Biochemist: One tryptophan, just ahead of two closely spaced cysteines, is the most distinctive residue at this binding site. The target is a bacterial thioredoxin domain-containing protein, and the binder is an antibody Fv. Structures and outcomes alike are computed: each verdict reflects a model's judgement of the predicted interface, and no experiment has confirmed any of them. Residues are counted straight along each chain, not by an antibody numbering scheme.
Target sequence: MMPVKLRYFPIYAVVLATVLVGASPATAQVMKTPMVNKHLYSSTADAHADIAAALKQARLENKRVILDFGGDWCGDCQVLDIYMHQSPNAELVEKHFVVVHIDIGRFDKNTDVARTYNIPLNKGVPALAVLDARGKLLYSQKTGEFEDMRNMSSKSVTDFLNRWKA
Starting design, heavy chain then light chain: VH: EVQLEQSGAELMKPGASVKISCKATGYTFTHFFIEWIKQRPGHSLEWIGEIDTNNGDTYYNEKVKGKVTFTADASSNTAYMQLSSLTSEDSAVYYCARGPGAHSYWGQGTTLTVSS VL: DIELTQSPATLSVTPGDSVSLSCRASQSVDMELHWYQQKSHESPRLLIKYAKLRVSGIPSRFSGSGSGTDFTLSINSVETEDFGVYFCQQSRSFPLTFGGGTKLDIK

Here is the predicted structure of the unmutated complex.
Amino acid sequence: MMPVKLRYFPIYAVVLATVLVGASPATAQVMKTPMVNKHLYSSTADAHADIAAALKQARLENKRVILDFGGDWCGDCQVLDIYMHQSPNAELVEKHFVVVHIDIGRFDKNTDVARTYNIPLNKGVPALAVLDARGKLLYSQKTGEFEDMRNMSSKSVTDFLNRWKA
Amino acid sequence: EVQLEQSGAELMKPGASVKISCKATGYTFTHFFIEWIKQRPGHSLEWIGEIDTNNGDTYYNEKVKGKVTFTADASSNTAYMQLSSLTSEDSAVYYCARGPGAHSYWGQGTTLTVSS
Amino acid sequence: DIELTQSPATLSVTPGDSVSLSCRASQSVDMELHWYQQKSHESPRLLIKYAKLRVSGIPSRFSGSGSGTDFTLSINSVETEDFGVYFCQQSRSFPLTFGGGTKLDIK
């Protein structure tokens, strides 16, 4: 959803590709409003178990796995989730990926998991890795590419998903 | 390497308009917003707003609504800020920067002097 | 708008002194607080992002701490190249806002 001049920035937006539409797209403003942060990252989940389950699902469905390191406090992490639920990204994710959210606390949790997948948490979050269905590391974010999502276009996510889809 | 190169200093009269450019190199221009920041002599930094370089959407600080207009040209990797109806309050250094979360990349600044 | 209040406004020290600069937010910004150094006639330079992550190339004598509303930039053993103005900036809420700055002067 890339709306035009008429835009909504509700305090909390589940932005379906519902067309609340006049004529043209204006989606970027959803990211600029203070939001109630969604619960995306579980502070109590076992990241190793979640990765194992995602790999099993990916094998059954012929998909890849995205590891998404971040935290609920992270505005850029929230925007990445919003972008992944907008067209065309939502369809790409649903068809090609299983996404695992891995809580990093205040840069002090699951650091062993980040290290295993070559994620330098000191370059900021959200940080992404891509695995194939057998668990082979295909991509790890080494330079903080997505740390500034609130000021990046949805196209950056679309290009990433197309590059790494199965 | 990421670089933001701004146009040169401007000396303008009150009531005129000016357009400041910011040319980006070293990254995919349409993946990142360009931010604009104002600094008056002896004052702190003030966020003016930003432009989505992919679709042209703009976001302005309410304090400058009606004063500034942002544009971007993806074919030349250049963002622009136009200030209209200039007054002495517009005399400042203007910076472009990539991304407002943590601004790792800044232009060199463009000094605007508005004087009778 | 989230207001950031920096203190002290000016801090005069000799090289080798250790100092702490304070930034207080009018409401929680969680970890989304960043620190910049600006020398005379230069663009700001990012030092610390997300309250405590030192940017590559920044000397280890710089460190950041805090979360929520109260933040500190510490400089252990100030060097002559450290003199300038230090700004905090929040990215939690738009509009983005900067603190008023702390000027670090040589005594």
């Amino acid at each position: 959803m890339m709306p035009v001049k008429l835009r909504y920035f509700p305090i909390y937006a589940v932005v379906l590709a519902t067309v609340l539409v006049g004529a043209s797209p204006a989606t970027a403003q959803v990211m600029k409003t203070p939001m109630v942060n969604k619960h995306l990252y579980s502070s109590t989940a076992d990241a190793h178990a979640d990765i194992a389950a995602a790999l099993k699902q990916a094998r059954l469905e012929n998909k890849r796995v995205i590891l998404d390191f971040g935290g609920d406090w992270c505005g850029d992490c929230q925007v990445l989730d919003i972008y992944m639920h907008q067209s065309p990204n939502a369809e790409l994710v649903e068809k090609h990926f299983v996404v695992v959210h891995i809580d990093i606390g205040r840069f002090d949790k699951n650091t062993d998991v980040a290290r295993t997948y070559n994620i330098p948490l000191n370059k900021g979050v959200p940080a992404l890795a891509v695995l194939d269905a057998r668990g082979k590391l295909l991509y790890s974010q080494k330079t903080g590419e997505f740390e500034d999502m609130r000021n990046m276009s949805s196209k950056s996510v679309t290009d990433f998903l197309n590059r790494w889809k199965a | 390497e990421v670089q933001l190169e701004q146009s040169g200093a401007e000396l303008m009269k009150p009531g005129a308009s000016v357009k400041i450019s910011c040319k980006a190199t070293g990254y995919t221009f349409t993946h990142f917003f360009i931010e604009w920041i104002k600094q008056r002599p002896g004052h702190s930094l003030e966020w003016i707003g930003e432009i989505d370089t992919n679709n042209g959407d703009t976001y302005y600080n309410e304090k400058v609504k009606g004063k500034v207009t942002f544009t971007a040209d993806a074919s030349s990797n250049t963002a622009y800020m136009q200030l209209s109806s200039l007054t002495s309050e517009d005399s400042a250094v203007y910076y472009c920067a990539r991304g407002p979360g943590a601004h790792s990349y800044w232009g060199q600044g463009t000094t605007l002097t508005v004087s009778s | 708008d989230i207001e950031l209040t920096q203190s002290p406004a000016t801090l005069s020290v000799t090289p080798g002194d250790s100092v702490s600069l304070s930034c207080r937010a009018s409401q929680s910004v969680d970890m989304e607080l960043h620190w910049y150094q600006q020398k005379s006639h230069e663009s700001p330079r990012l030092l610390i992002k997300y309250a405590k992550l030192r940017v590559s190339g920044i000397p280890s004598r710089f460190s950041g701490s805090g979360s929520g509303t109260d933040f500190t930039l510490s400089i252990n053993s100030v060097e002559t190249e450290d003199f300038g103005v230090y700004f905090c900036q929040q990215s939690r809420s738009f509009p983005l806002t900067f603190g008023g700055g702390t000027k670090l002067d040589i005594k």
That tryptophan is W73 of the target. Light-chain E32, in CDR-L1, sits close by. Is the interaction likely to be reinforced by light-chain E32I?

Structural biologist: No, it is likely undermined; the variant is predicted to bind worse, so the template stays as it is. In the template, the E32 side chain hydrogen-bonds to the backbone of the target's G75 and forms a salt bridge with R150, despite lying near the like-charged D76. With I32 the model gives no placement reliable enough to read contacts from. A probable reason is that isoleucine has no charge to offer R150.

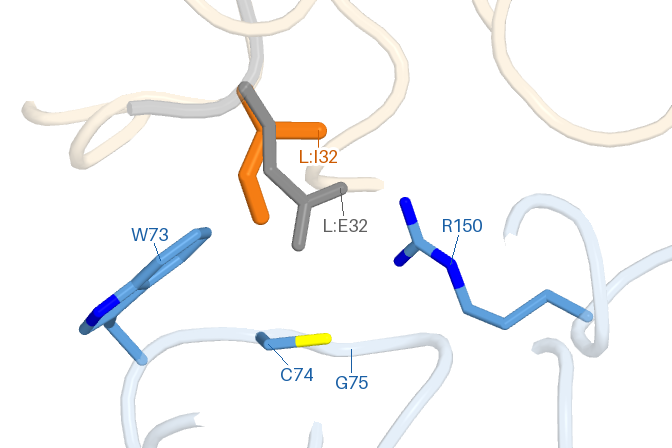
Light-chain E32I near the target's W73, C74, G75 and R150, with the variant laid onto the earlier design's pose; the old side chain is gray, the new one orange and the target's residues blue. These views use one predicted model apiece and draw its polar contacts as dashes; the text follows the consensus of the predictions, so the two can differ.

Biochemist: The next step pairs heavy-chain Y59I, in CDR-H2, with light-chain L53E, in CDR-L2. Is that a favourable change for binding the target?

Structural biologist: No, unfavourable: predicted binding is worse, and neither substitution is carried forward. In the template, heavy-chain Y59 lies against the target's K32, while light-chain L53 rests on F107 and N122. The variant's own pose is too uncertain to show what replaces those contacts. Putting a charge where leucine met the aromatic F107 may be part of the cost, but the two substitutions came together and the blame can't be divided.

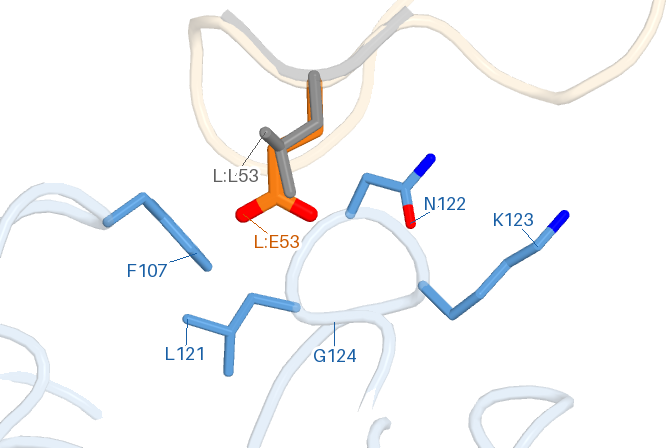
Light-chain L53E near the target's F107, L121, N122, K123 and G124, with the variant laid onto the earlier design's pose.

Biochemist: Now heavy-chain D57I, in CDR-H2, together with heavy-chain P100Y, in CDR-H3. Would this variant bind the target less well than the template?

Structural biologist: No, about as well, by prediction; the template is kept. D57 only grazes the target's A28, and I57 has no lasting contact. P100 lightly touches D148 and N151, whereas Y100 lies against R150 and N151. The binder also shifts, and three light-chain contacts go: K49 against K123, and the side-chain hydrogen bonds from Y50 to the backbone of E147 and from R92 to the backbone of W73. The larger tyrosine surface may be gained at the expense of those contacts.

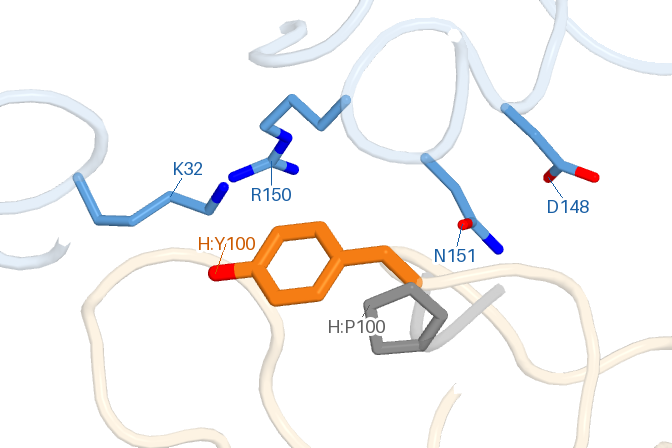
Heavy-chain P100Y near the target's K32, D148, R150 and N151.

Biochemist: Three substitutions come next: heavy-chain Y59N in CDR-H2, light-chain K52Q in CDR-L2 and light-chain R92Y in CDR-L3. How does the variant compare with the template in affinity?

Structural biologist: It is predicted to fall short of the template, which remains unchanged. Y59 packs against the target's K32. The K52 side chain hydrogen-bonds to the backbone of R106 and lies along F107, and the R92 side chain hydrogen-bonds to the backbone of W73. None of the three new residues is placed with confidence, so their contacts stay unknown. Asparagine offers less surface than tyrosine, which may matter at position 59, but no single substitution can be held responsible.

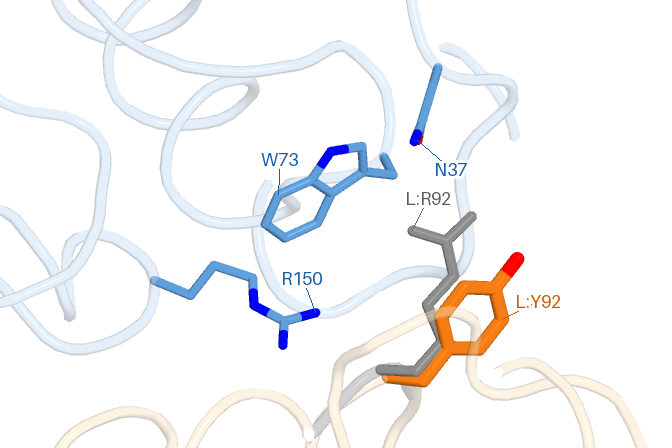
Light-chain R92Y near the target's N37, W73 and R150, with the variant laid onto the earlier design's pose.

Biochemist: Back to CDR-H3, with heavy-chain P100I alone. If we introduce it, should we expect the binder to improve?

Structural biologist: Yes, improvement is expected, and P100I joins the template. The contacts don't explain why. P100 brushes the target's D148 and N151; I100 brushes only N151. Elsewhere, light-chain F94 comes to rest on T33, while light-chain R92 loses its hydrogen bond to the backbone of W73. Since this substitution was made alone, the predicted gain belongs to it, even though its cause is unclear.

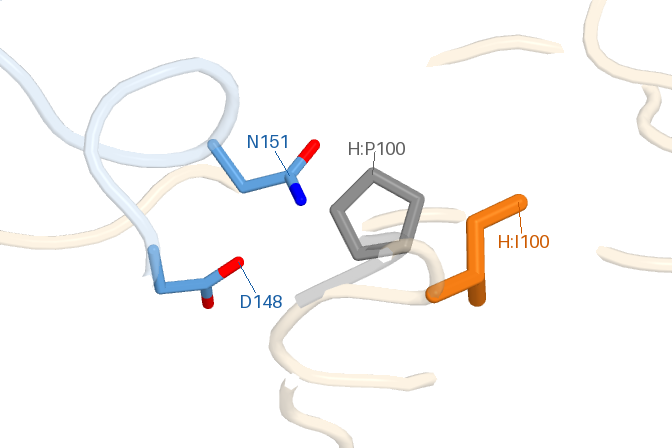
Heavy-chain P100I near the target's D148 and N151.

Biochemist: Light-chain position 52, in CDR-L2, is next, this time as K52F. Keep the variant or drop it?

Structural biologist: Keep it; binding is predicted to improve, and F52 enters the template. K52 had two roles: a side-chain hydrogen bond to the backbone of the target's R106 and contact with F107. F52 gives up the first and retains the second. Light-chain D30 also stops touching W73. The likely advantage is that an aromatic ring suits F107 better than a charged lysine chain does.

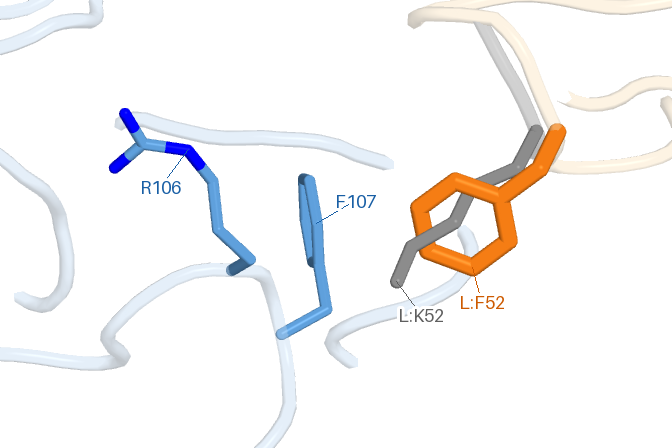
Light-chain K52F near the target's R106 and F107.

Biochemist: Heavy-chain T28, in CDR-H1, has no lasting contact with the target. Is the interaction likely to be reinforced by heavy-chain T28D?

Structural biologist: No, it is likely left as it is, so the template does not change. D28 does make new contacts: it forms a salt bridge with the target's K155, and neighbouring heavy-chain T30 gains a hydrogen bond to the same lysine. But D28 also sits near D159, which carries the same negative charge. That repulsion may cancel much of the attraction.

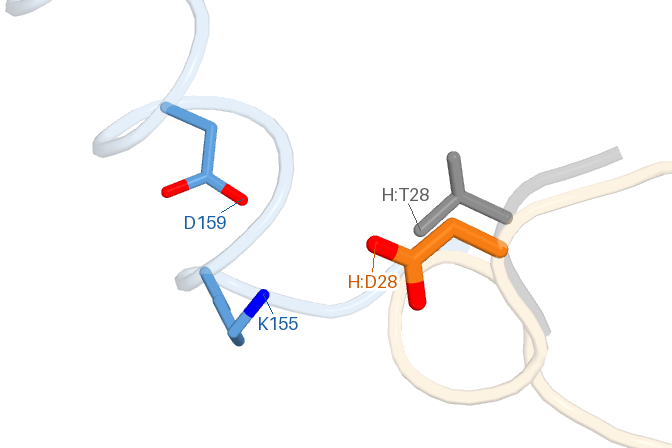
Heavy-chain T28D near the target's K155 and D159.

Biochemist: A triple substitution on the heavy chain: F32Y in CDR-H1, with D52N and N54D in CDR-H2. Is it a favourable change for binding the target?

Structural biologist: Yes, favourable by prediction, and all three are carried forward. The local contacts hardly move, however. Position 32 still lies on the target's M152, position 52 still just grazes S153, and position 54 still rests on K155. One plausible contribution is that D54 sets a negative charge beside the positive K155, where asparagine was neutral. That remains a guess, because the three were never separated.

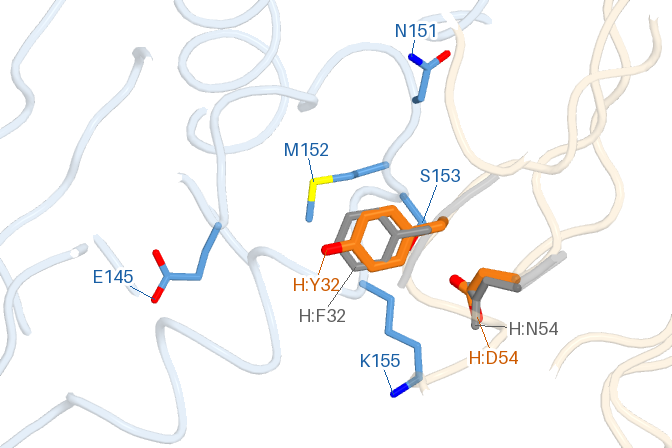
Heavy-chain F32Y and N54D near the target's E145, N151, M152, S153 and K155.

Biochemist: Now two light-chain substitutions, V55A in CDR-L2 and L96P in CDR-L3. Would this variant bind less well than the template?

Structural biologist: No, it is predicted to bind better, and both substitutions enter the template. Neither V55 nor L96 has a lasting contact with the target, and neither do A55 and P96. The contacts therefore offer no explanation, and the gain can't be assigned to one substitution over the other.

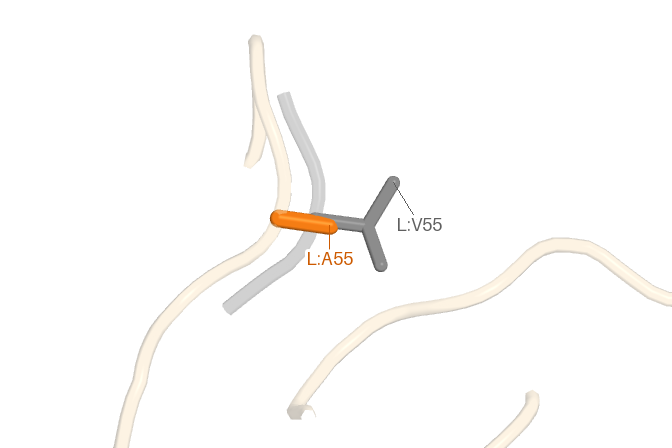
Light-chain V55A, with no target residue close enough to be drawn.

Biochemist: Heavy-chain position 54 is now aspartate. How does D54E compare with the template in affinity?

Structural biologist: It falls short of the template in the prediction, so D54 stays. D54 rests on the target's K155; E54 does too, and adds contact with S153. The negative charge is unchanged and the contact is broader, so neither accounts for the loss. Glutamate's longer side chain may simply fit less well here.

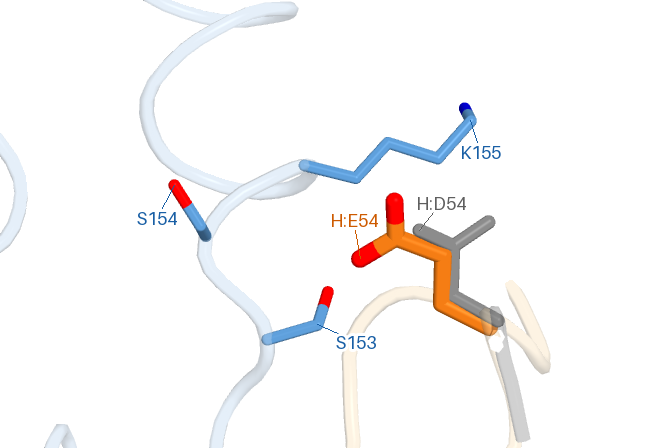
Heavy-chain D54E near the target's S153, S154 and K155.

Biochemist: Three heavy-chain substitutions together: Y32W in CDR-H1, D54P in CDR-H2 and I100R in CDR-H3. Should we expect the binder to improve?

Structural biologist: No, expect a decline; the template is retained. Its Y32 side chain hydrogen-bonds to the backbone of the target's E145 and lies on M152. W32 loses that bond but spreads over D148, N151 and M152. P54 touches S153 and K155, where D54 met K155 alone. R100 makes far more of N151 than I100 did, packing on it and hydrogen-bonding to it through both backbone and side chain. Heavy-chain H31 loses its contact with K155. R100 also lies near K32, and that like-charge repulsion may contribute, though the trio hides which change costs most.

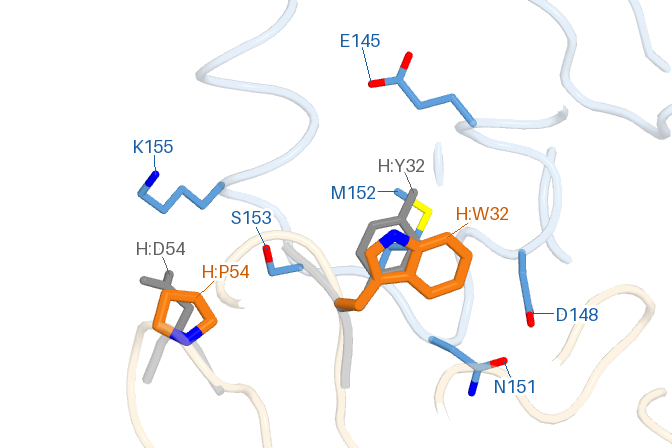
Heavy-chain Y32W and D54P near the target's E145, D148, N151, M152, S153 and K155.

Biochemist: Next, heavy-chain F33Y in CDR-H1 with heavy-chain I100S in CDR-H3. Keep the variant or drop it?

Structural biologist: Drop it; binding is predicted to suffer, and the template stands. F33 pairs backbone to backbone with the target's N151 and packs against N151, M152 and S153. Y33 preserves all of that and adds a hydrogen bond to Y83. S100 grazes D148 and N151 just as I100 did. The contacts thus show no clear loss. Serine's smaller, more polar side chain may suit position 100 less well, but the pair can't be untangled.

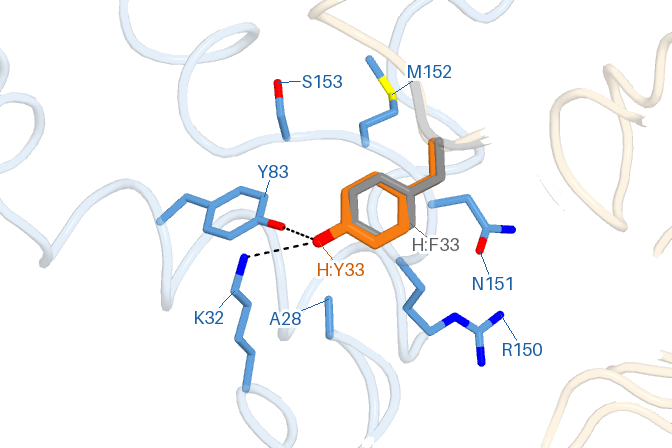
Heavy-chain F33Y near the target's A28, K32, Y83, R150, N151, M152 and S153.

Biochemist: Heavy-chain position 33 again, now alone, as F33L. Is the interaction likely to be reinforced?

Structural biologist: No, it is likely undermined, and by a large margin; F33 remains in the template. L33 keeps the backbone pairing with the target's N151 and the packing on N151 and M152, but loses S153. Two contacts appear elsewhere, heavy-chain H103 against D148 and light-chain F94 against the target's M31, without rescuing the prediction. Leucine is smaller than phenylalanine and has no aromatic ring, which probably explains the loss.

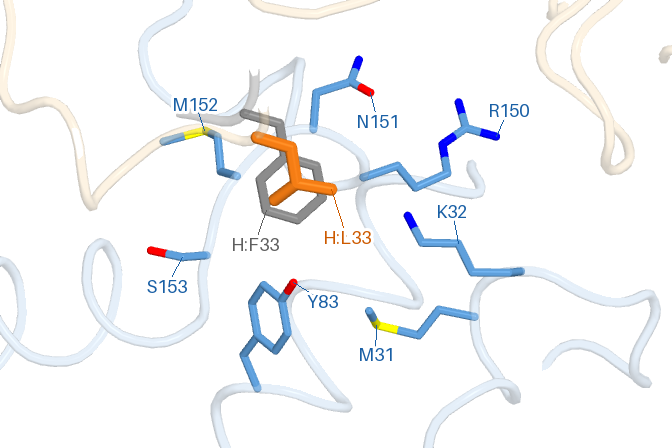
Heavy-chain F33L near the target's M31, K32, Y83, R150, N151, M152 and S153.

Biochemist: Another triple: heavy-chain D54L in CDR-H2, light-chain Y50F in CDR-L2 and light-chain R92L in CDR-L3. Is it favourable for binding the target?

Structural biologist: No, strongly unfavourable by prediction, and the template is untouched. There, D54 rests on the target's K155. Light-chain Y50 packs on W73 and F107 and hydrogen-bonds to D76, while R92 lightly touches P34, N37, W73 and R150. In the variant the binder moves, and none of the three new residues holds a lasting contact. All three replacements are less polar, which may weaken the original placement, but no one of them can be blamed.

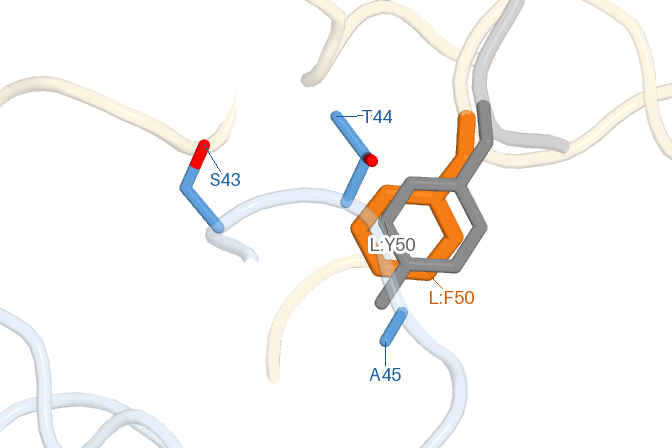
Light-chain Y50F with the target's S43, T44 and A45, the old binder laid onto the new pose.

Biochemist: Light-chain position 50 once more, by itself, as Y50E. Would this variant bind the target less well than the template?

Structural biologist: No, about as well, according to the prediction, and the template keeps Y50. That is surprising given the contacts. E50 loses the packing on the target's W73 and F107 and the hydrogen bond to D76, and it sits near two like charges, D76 and E147. Light-chain M31 also comes away from R106 and F107. Nothing in the contacts shows what compensates.

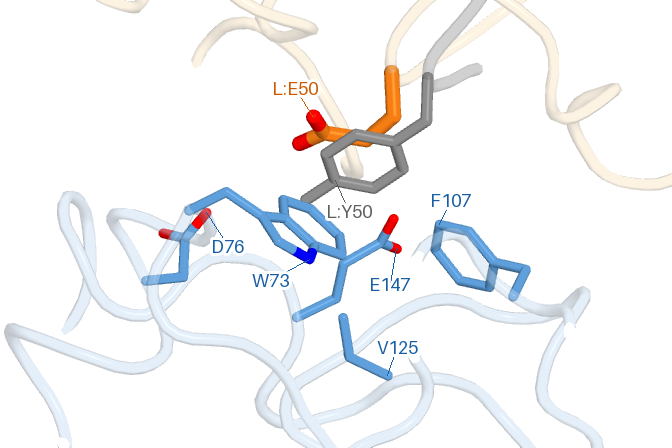
Light-chain Y50E near the target's W73, D76, F107, V125 and E147.

Biochemist: Consider heavy-chain Y32G in CDR-H1, heavy-chain H103F in CDR-H3 and light-chain S91I in CDR-L3. How does this variant compare with the template?

Structural biologist: It is predicted to fall far short, and nothing is carried forward. In the template, the Y32 side chain hydrogen-bonds to the backbone of the target's E145 and packs on M152. H103 hydrogen-bonds to E147 and lies against it, and the S91 backbone hydrogen-bonds to R150. The variant's pose is too uncertain to show any replacements. Glycine has no side chain with which to cover M152, a likely cost, but the share of each substitution is unknown.

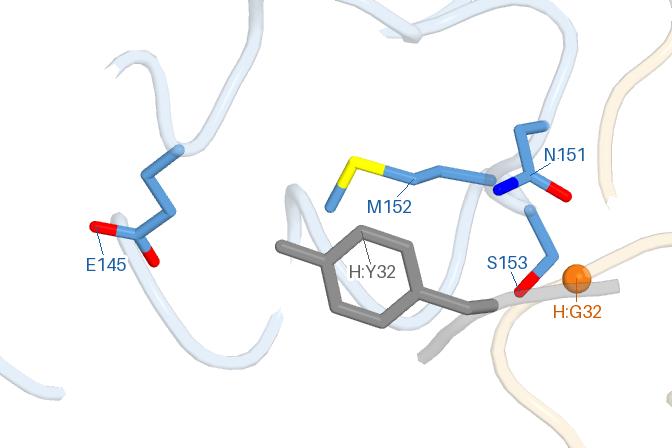
Heavy-chain Y32G near the target's E145, N151, M152 and S153.

Biochemist: Which design stands as the overall best, and what does this target want from a binder?

Structural biologist: The best is the template as it now stands, predicted to bind far better than the start. It carries heavy-chain F32Y, D52N, N54D and P100I, and light-chain K52F, V55A and L96P.
Final design, heavy chain then light chain: VH: EVQLEQSGAELMKPGASVKISCKATGYTFTHYFIEWIKQRPGHSLEWIGEINTDNGDTYYNEKVKGKVTFTADASSNTAYMQLSSLTSEDSAVYYCARGIGAHSYWGQGTTLTVSS VL: DIELTQSPATLSVTPGDSVSLSCRASQSVDMELHWYQQKSHESPRLLIKYAFLRASGIPSRFSGSGSGTDFTLSINSVETEDFGVYFCQQSRSFPPTFGGGTKLDIK

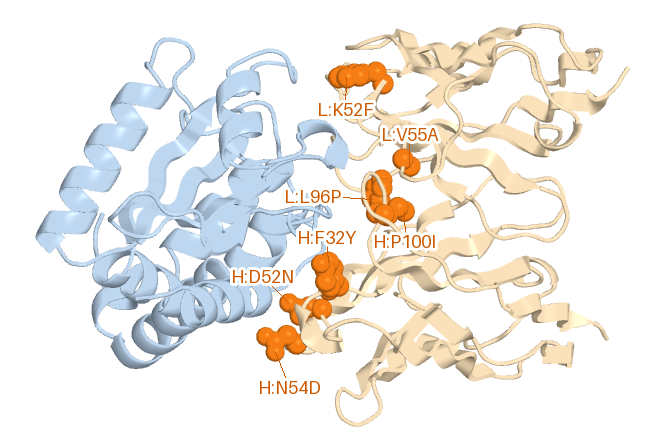
The whole final complex, with the target in pale blue, the binder in pale orange and the side chains that differ from the start as orange spheres.

Biochemist: Which positions carry that interface, and what should be avoided?

Structural biologist: The clearest lesson is heavy-chain F33, against the target's N151, M152 and S153. The predictions favor a large aromatic there: leucine alone is heavily penalized, and tyrosine was tried only in a losing pair. Beside it, tyrosine at heavy-chain 32 looks suitable over M152, though tryptophan and glycine failed only in company.

At heavy-chain 54, facing K155, aspartate is favored over glutamate, so charge alone is not enough. Proline and leucine there appeared only in losing groups. At heavy-chain 100, isoleucine beats proline, for reasons the contacts don't reveal.

On the light chain, the predictions favor keeping a negative charge at E32, facing R150, and an aromatic at position 52, against F107. L53 also meets F107, and a charge there is best avoided, though that rests on a paired test. Position 50 is more forgiving, since glutamate held level with tyrosine.

Three opposite-charge pairings also belong to the final interface: heavy-chain E50 with K32, light-chain K49 with E147 and light-chain D30 with R106. None was varied, so keeping them is sensible but untested. The broader caution is to avoid adding a charge beside its like, or trading a well-packed aromatic for something smaller, merely because a new contact appears. T28D and I100R both gained contacts, and neither variant was predicted to improve.